# Substitutions in an antibody Fv against a Vibrio phosphotransferase component

The target was the phosphotransferase system IIA component from Vibrio, possibly a single domain of it.

Target sequence (residues unprefixed): MVIQFKSGKIILTPHEVVVRLGDTNFATLQADADMITLMTNGANIMIANGSGSKWSIKLDDETQLQTIAQTLGCDVL

Starting Fv (chains H: and L:, each numbered sequentially): VH: QVQLVQSGAEVKKPGASVKVSCKASGYTYTKVEIHWVRQAPGQGLEWMGYIYLYKGDTKYNEKFKGKATMTSDTSASTAYMELSSLRSDDTAVYYCARPAPYDLVLEYWGQGTTVTVSS VL: DIVMTQSPSTLSASVGDRVTITCKASQSIQNVLAWYQQKPGKAPKLLISDASTLQSGVPSRFSGSGSGTEFTLTISSLQPDDFATYFCQQYTDEPFTFGQGTKLEIK

Computed backbone of the complex, before any changes:
């Protein structure tokens, strides 16, 4: 699944999440799909807590967050 | 340089099976998904699904469940697709393809394997 | 499934012409659209990703535009090498789906 958002696009596969930032893809974030946590309640944040890197990004809205949650089957806090 | 090399053309009778191979080379990264795409004579392209070469996990287009079985041999960097219970409407060119790095768009394509099913 | 509909199915044109091929999606695919060129007996070749991003080695006479449900591929000045079949593809959601193709023929 590919989700376009204000800061770029999110690529979801069964094993991997990739975030490509900006129109020119000036940065790429990668994490194993099982390391993803989502925060709702107005935050709309995707958190990756991997062994070698930790990052978070702000999503545009709760609809994107719920789509990611359904696609990955990950925890929502 | 990324290369996908497929096995040669096959001629089969109805009811038989066929196994097409796709050997990947030129990769320095082990996370490789291999997609399969079908093209019947004079027709468009149909996405069949993919396999993760190193893990063996598969995803099928529902249309091809029960017809196609995808497997892999990670030591040989080779993906396989087996078509079972062949019918004449399985006659097509079967391509393997790989996405661009960190994307899902299909950048690299094998040369195609023609499978002909005739009596 | 997301249905991709191309128009026209066949297009006749001369070298030097400007041509436009249209692709419509049955629902919004944002900008998550690719264009491929295919010549007889050959595998498809990726021309454009993300609706408008030209791939390395693809001539600048090719361009793509659109978002949401309507997309276009434009060739600004046809060359002999451009006579082929063109396919659009959405890759936003599975199953990934292709348009039925547009055959670009010499007039």
């Amino acid at each position: 699944m590919v989700i376009q958002f204000k800061s770029g696009k999110i690529i979801l596969t069964p094993h991997e999440v990739v975030v490509r930032l900006g129109d020119t893809n000036f940065a790429t974030l990668q994490a194993d799909a099982d390391m993803i946590t989502l925060m709702t309640n107005g935050a709309n944040i995707m958190i990756a807590n991997g062994s070698g890197s930790k990052w978070s990004i702000k999503l545009d809205d709760e609809t994107q967050l719920q789509t990611i949650a359904q696609t990955l089957g990950c925890d929502v806090l | 340089q990324v290369q996908l090399v497929q096995s040669g053309a096959e001629v089969k009778k109805p009811g038989a099976s066929v196994k097409v191979s796709c050997k990947a080379s030129g990769y320095t990264y082990t996370k490789v998904e291999i997609h399969w795409v079908r093209q019947a004579p004079g027709q468009g392209l149909e996405w069949m699904g993919y396999i993760y070469l190193y893990k063996g996990d598969t995803k099928y287009n529902e249309k091809f469940k029960g017809k196609a079985t995808m497997t892999s041999d990670t030591s040989a960097s080779t993906a396989y697709m087996e078509l079972s219970s062949l019918r004449s409407d399985d006659t097509a060119v079967y391509y393997c393809a790989r996405p661009a790095p960190y994307d899902l768009v299909l950048e690299y394509w094998g040369q195609g394997t023609t499978v002909t099913v005739s009596s | 499934d997301i249905v991709m509909t191309q128009s026209p199915s066949t297009l006749s044109a001369s070298v030097g012409d400007r041509v436009t091929i249209t692709c419509k999606a049955s629902q919004s695919i944002q900008n998550v659209l690719a264009w491929y060129q295919q010549k007889p007996g050959k595998a498809p070749k990726l021309l454009i990703s993300d609706a408008s991003t030209l791939q390395s080695g693809v001539p600048s006479r090719f361009s793509g535009s659109g978002s949401g449900t309507e997309f276009t591929l434009t060739i600004s000045s046809l060359q002999p090498d451009d006579f082929a079949t063109y396919f659009c593809q959405q890759y936003t959601d599975e199953p990934f789906t292709f348009g039925q193709g547009t055959k670009l023929e010499i007039k």

Every structure and outcome here is a computed prediction, and none was measured at the bench.

## Trial 1

H:D57K replaced a CDR-H2 aspartate that lay against H15 and hydrogen-bonded to it. My guess from the prediction is that binding hardly changed, so the parent stayed. The lysine reached P14 and its backbone instead, which may have offset the lost bond.

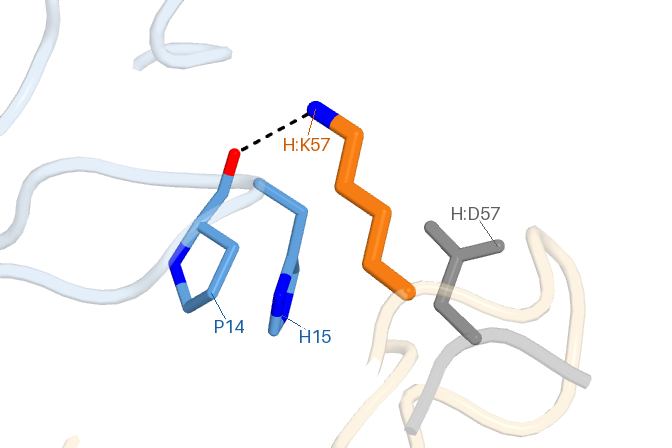
H:D57K near P14 and H15, with the old side chain gray, the new one orange and target residues blue. The close-ups each come from a single predicted structure, whose polar contacts are dashed; the description keeps to bonds found in a majority of the models.

## Trial 2

H:Y52N removed a CDR-H2 tyrosine that hydrogen-bonded to T13 and covered P14 and H15. Per the model, recognition probably remained intact, and the parent was kept. The asparagine only grazed H15, suggesting that the ring's contacts were dispensable.

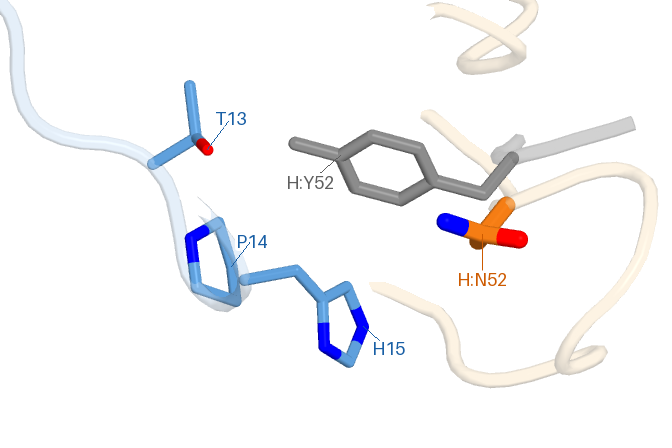
H:Y52N beside T13, P14 and H15.

## Trial 3

H:D103R+L:D50E changed two aspartates: the first, in CDR-H3, formed salt bridges with K9 and R20, and the second, in CDR-L2, with K9. The variant was predicted to bind more weakly than its parent and was dropped. It could not be placed reliably on the target. Arginine facing two basic residues plausibly caused repulsion, though the longer glutamate may have contributed.

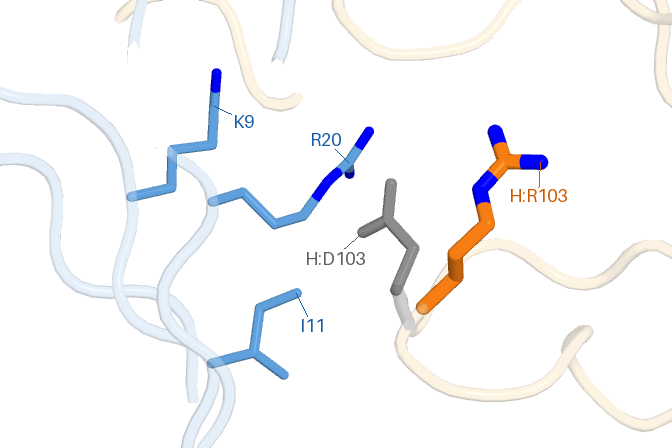
H:D103R with K9, I11 and R20.

## Trial 4

H:L104G removed the CDR-H3 side chain nestled against M1, V2 and I11. I read the prediction as a large loss of binding, and the leucine stayed. No dependable binding geometry emerged. Glycine presumably left the hydrophobic patch uncovered and may have loosened the loop.

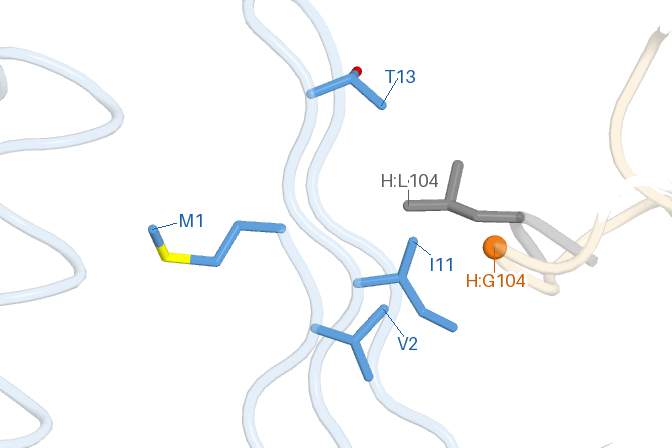
H:L104G with M1, V2, I11 and T13.

## Trial 5

L:Q30S shortened a CDR-L1 glutamine that touched Q4 and hydrogen-bonded to its backbone. In the model this probably enhanced recognition, and the variant became the parent.

Serine still touched Q4, without the hydrogen bond. L:N31 moved from Q4 to bond with K9, L:D50 gained a salt bridge to R20, and H:D103 lost its bridge to K9. The benefit may have come from letting this polar network resettle.

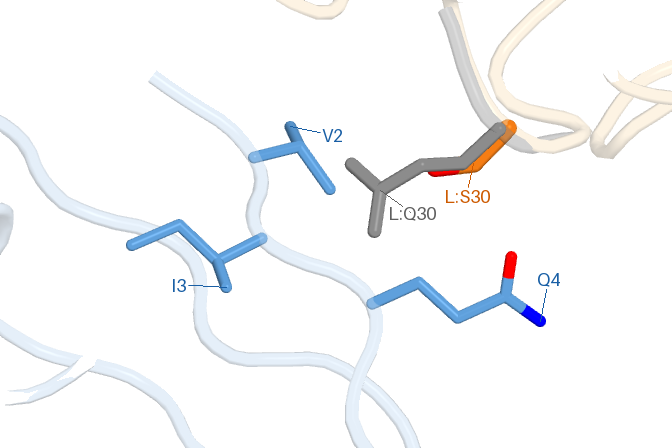
L:Q30S alongside V2, I3 and Q4.

## Trial 6

L:V32Y+L:Y91V enlarged a CDR-L1 valine resting on V2 and shrank a CDR-L3 tyrosine that only brushed it. The variant was the weaker predicted binder and was set aside. L:Y32 kept V2, reached K9 and hydrogen-bonded to Q4, but H:Y52 lost T13 and P14, and H:K31 no longer leaned on E16. The redistributed bulk may have tilted the Fv.

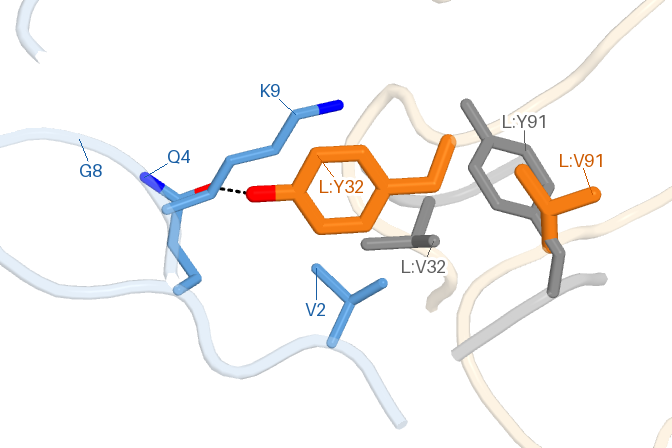
L:V32Y+L:Y91V around V2, Q4 and K9.

## Trial 7

H:L104F+L:V32L enlarged two hydrophobic residues, the first touching V2 and I11 and the second V2. Going by the prediction, I would say binding weakened greatly, and neither was kept. The model found no convincing arrangement for the complex. Crowding around V2 seemed likely, though neither substitution was tested alone.

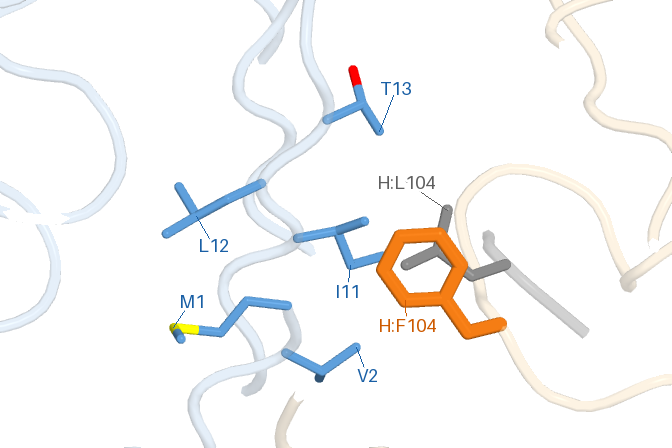
H:L104F among M1, V2, I11 and T13.

## Trial 8

H:D57L+L:V32W replaced the aspartate bonded to H15 and the valine on V2. Per the model, the pair probably impaired recognition severely, so the parent stood. H:L57 met P14, while L:W32 spread across V2, Q4 and K9. H:Y52 and H:K31 lost the same contacts as in trial 6, hinting that a ring in place of L:V32 displaced the heavy chain.

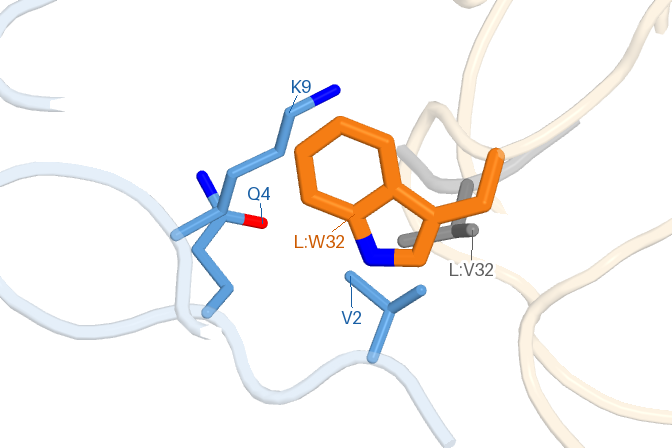
L:V32W with V2, Q4 and K9.

## Trial 9

L:N31S+L:D50T altered a CDR-L1 asparagine hydrogen-bonded to K9 and the aspartate bridging K9 and R20. Compared with its parent, this was by far the weaker predicted binder, and it was discarded. Its position on the target was uncertain. I suspect the lost negative charge, but the serine's share could not be separated.

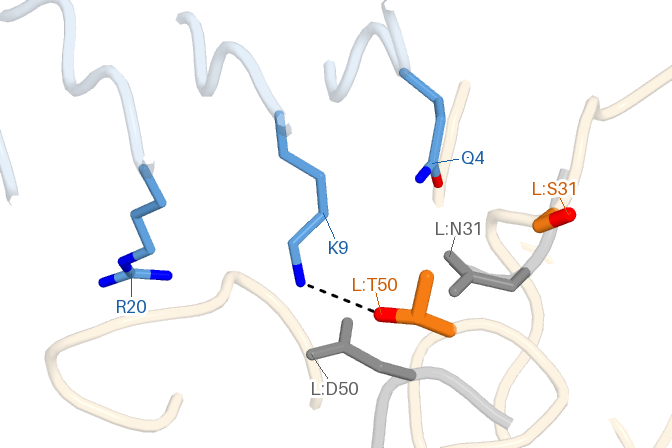
L:N31S+L:D50T near Q4, K9 and R20.

## Trial 10

H:D57G+H:D103E removed the side chain bonded to H15 and lengthened the acid paired with R20. My reading of the model is that binding weakened, and the parent remained. Yet H:G57 bonded to H15 through its backbone, and H:E103 bridged both K9 and R20. The contacts did not explain the decline.

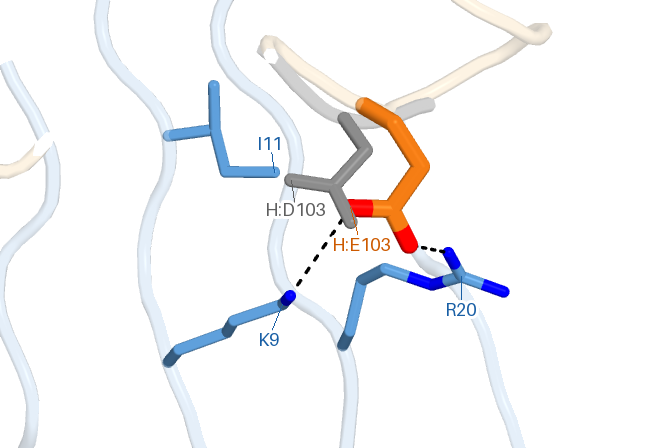
H:D103E with K9, I11 and R20.

## Trial 11

H:E33Q+L:T92K changed a CDR-H1 glutamate that skimmed T13 and a CDR-L3 threonine hydrogen-bonded to the V2 backbone. According to the model, recognition probably improved, and both were carried forward.

Both new residues kept the old contacts. Elsewhere, H:K31 met H15 and H:D103 regained K9, while L:N31 lost its bond to K9 and L:D50 its bridge to R20. Removing an acid may have suited a surface bearing E16 and D32, but neither substitution could be credited alone.

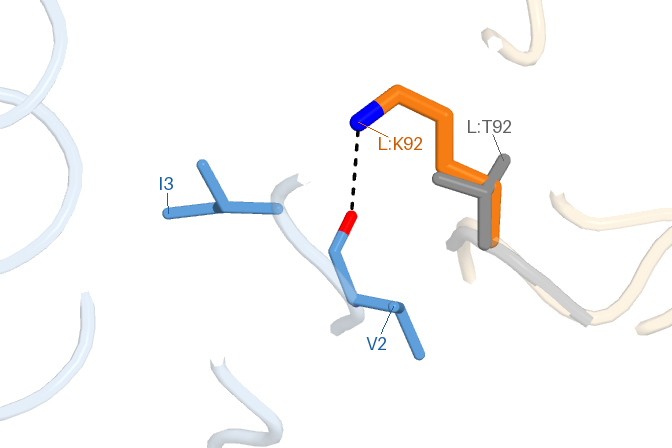
L:T92K beside V2 and I3.

## Trial 12

L:T53R lengthened a CDR-L2 residue that had no persistent target contact. The variant was predicted to bind about as well as the parent and was not adopted. Arginine hydrogen-bonded to the D23 backbone, perhaps gaining only enough to pay for ordering a flexible side chain.

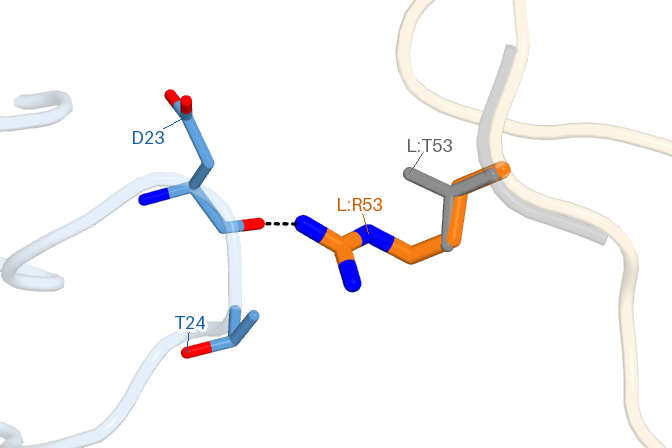
L:T53R near D23 and T24.

## Trial 13

L:K92V replaced the lysine bonded to the V2 backbone. My guess from the model is that binding was essentially unchanged, and lysine stayed. Valine preserved the bond between the two backbones and rested against V2. A main-chain interaction would explain why threonine, lysine and valine were all accommodated.

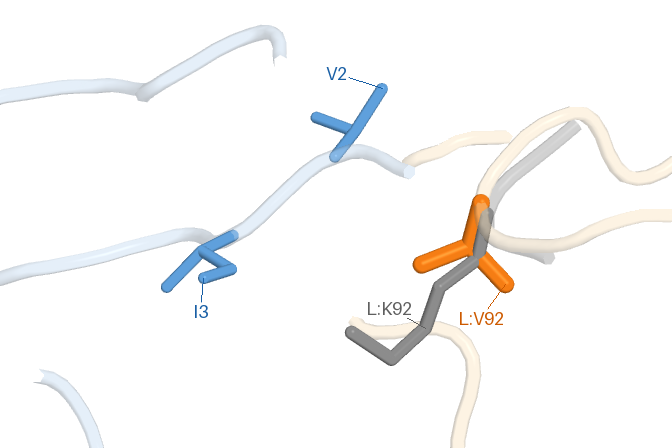
L:K92V beside V2 and I3.

## Trial 14

H:L104W+L:Y91N exchanged the leucine on V2 and I11 and the tyrosine at the fringe of V2 and K9. Per the model, recognition probably suffered greatly, and the pair was dropped. The complex had no trustworthy geometry. Tryptophan may have overfilled the patch, while losing the tyrosine may have undermined neighboring loops.

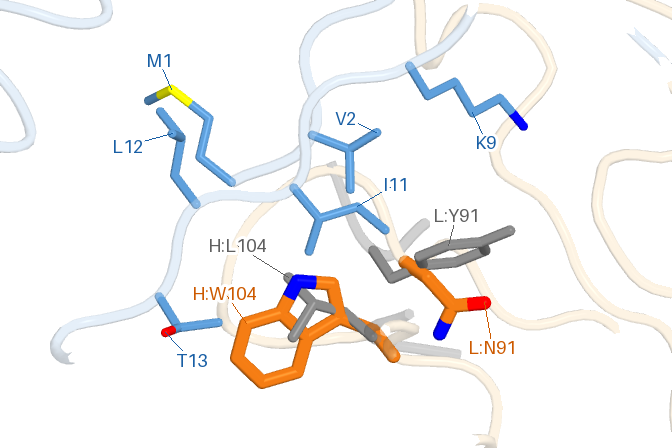
H:L104W+L:Y91N with M1, V2, K9 and I11.

## Trial 15

L:N31K+L:T53R replaced the asparagine then touching Q4 and the threonine that lacked a steady partner. This variant was the stronger predicted binder and became the parent.

L:K31 lay against Q4 and bonded to it through its own backbone, while L:R53 bonded to the D23 backbone and touched T24. R20 gained contact with H:Y102 but lost its bridge to H:D103. Since L:T53R alone had changed little, the gain probably required the lysine, by itself or together with the arginine.

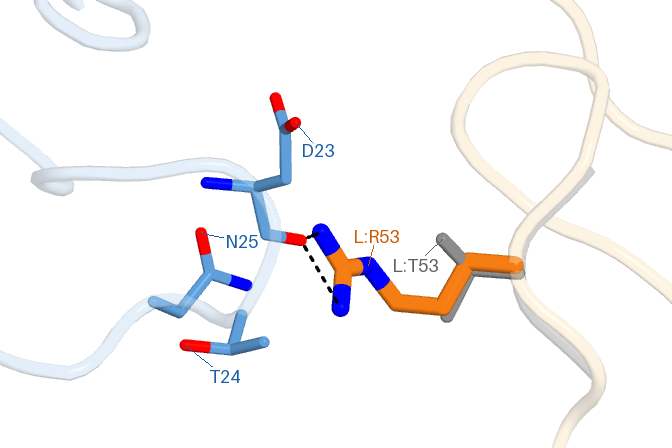
L:T53R with D23, T24 and N25.

## Trial 16

H:L104I+L:K31D changed the branching of the leucine on I11 and reversed the charge beside Q4. I took the prediction to mean weaker binding, and neither was retained. Isoleucine still touched I11, but L:D31 left Q4 to pair with K9, and H:D103 switched from K9 to R20. Losing Q4 may have mattered, as may the isoleucine's shape.

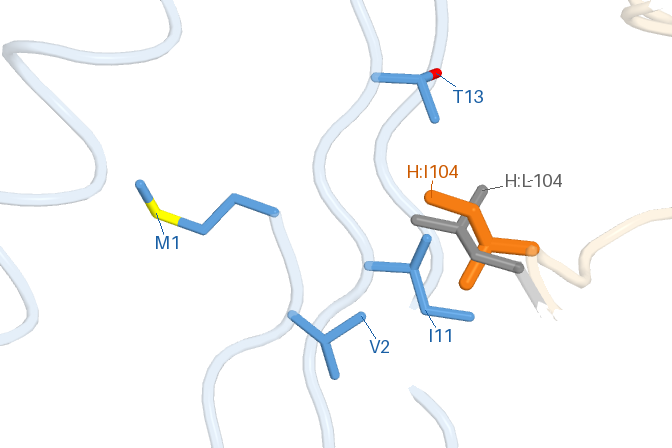
H:L104I with M1, V2, I11 and T13.

## Trial 17

L:S30T+L:D93E modified the serine against Q4 and a CDR-L3 aspartate in glancing contact with M1. The model suggested that recognition was probably preserved, and the parent stayed. Threonine hydrogen-bonded to Q4, and glutamate found no lasting partner. Both looked like conservative changes at a tolerant rim.

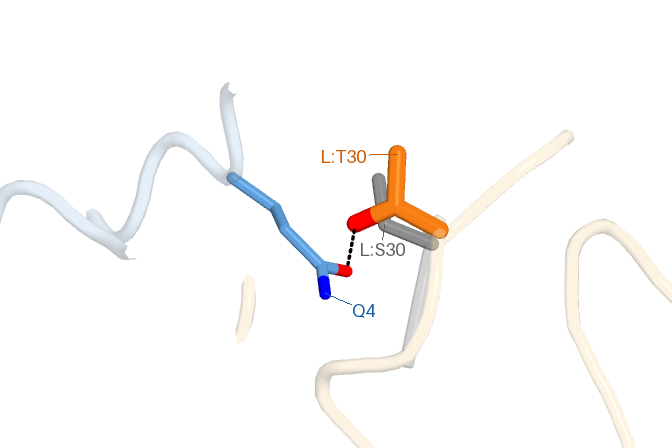
L:S30T next to Q4.

## Trial 18

L:Y91R replaced the tyrosine that lightly brushed V2 and K9. The variant was predicted to bind far more weakly than its parent and was rejected. Arginine still grazed V2, and H:Y102 traded R20 for Q30, changes too small to explain the result. The tyrosine may have supported the binding loops, which would fit the declines in the pairs containing valine or asparagine here.

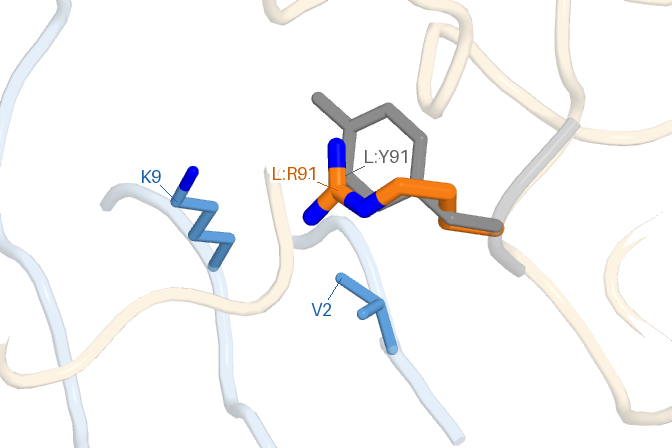
L:Y91R near V2 and K9.

## The final design

The best design came from trial 15 and carried H:E33Q+L:Q30S+L:N31K+L:T53R+L:T92K. It was predicted to bind far better than the starting Fv, with a confidently modelled interface.

Final sequences: VH: QVQLVQSGAEVKKPGASVKVSCKASGYTYTKVQIHWVRQAPGQGLEWMGYIYLYKGDTKYNEKFKGKATMTSDTSASTAYMELSSLRSDDTAVYYCARPAPYDLVLEYWGQGTTVTVSS VL: DIVMTQSPSTLSASVGDRVTITCKASQSISKVLAWYQQKPGKAPKLLISDASRLQSGVPSRFSGSGSGTEFTLTISSLQPDDFATYFCQQYKDEPFTFGQGTKLEIK

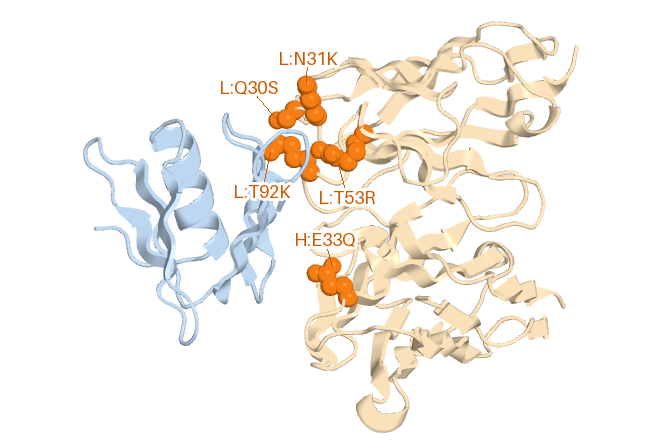
The final complex, with the target pale blue, the binder pale orange and side chains that differ from the start as orange spheres.

## What this target wants

The predictions favored medium-sized aliphatic side chains over V2 and I11, supplied by L:V32 and H:L104, and aspartates at H:D103 and L:D50 facing the basic K9 and R20 patch. They also favored keeping L:Y91 despite its scant target contact. H:Y102 covered V18, R20 and T28, and H:K31 paired with D32, but neither was varied.

Around that center, the model preferred a small polar residue at L:S30 beside Q4, and L:K31 combined with L:R53 reaching the D23 loop. L:K92 held V2 through its backbone and tolerated another side chain, while H:Y52 and H:D57 each accepted a single substitution.

The clearest things to avoid were glycine at H:L104 and arginine at L:Y91. On the less direct evidence of paired substitutions, the predictions also disfavored enlarging H:L104 or L:V32 and removing either acid facing K9. Extra contacts or salt bridges did not by themselves make a better predicted binder.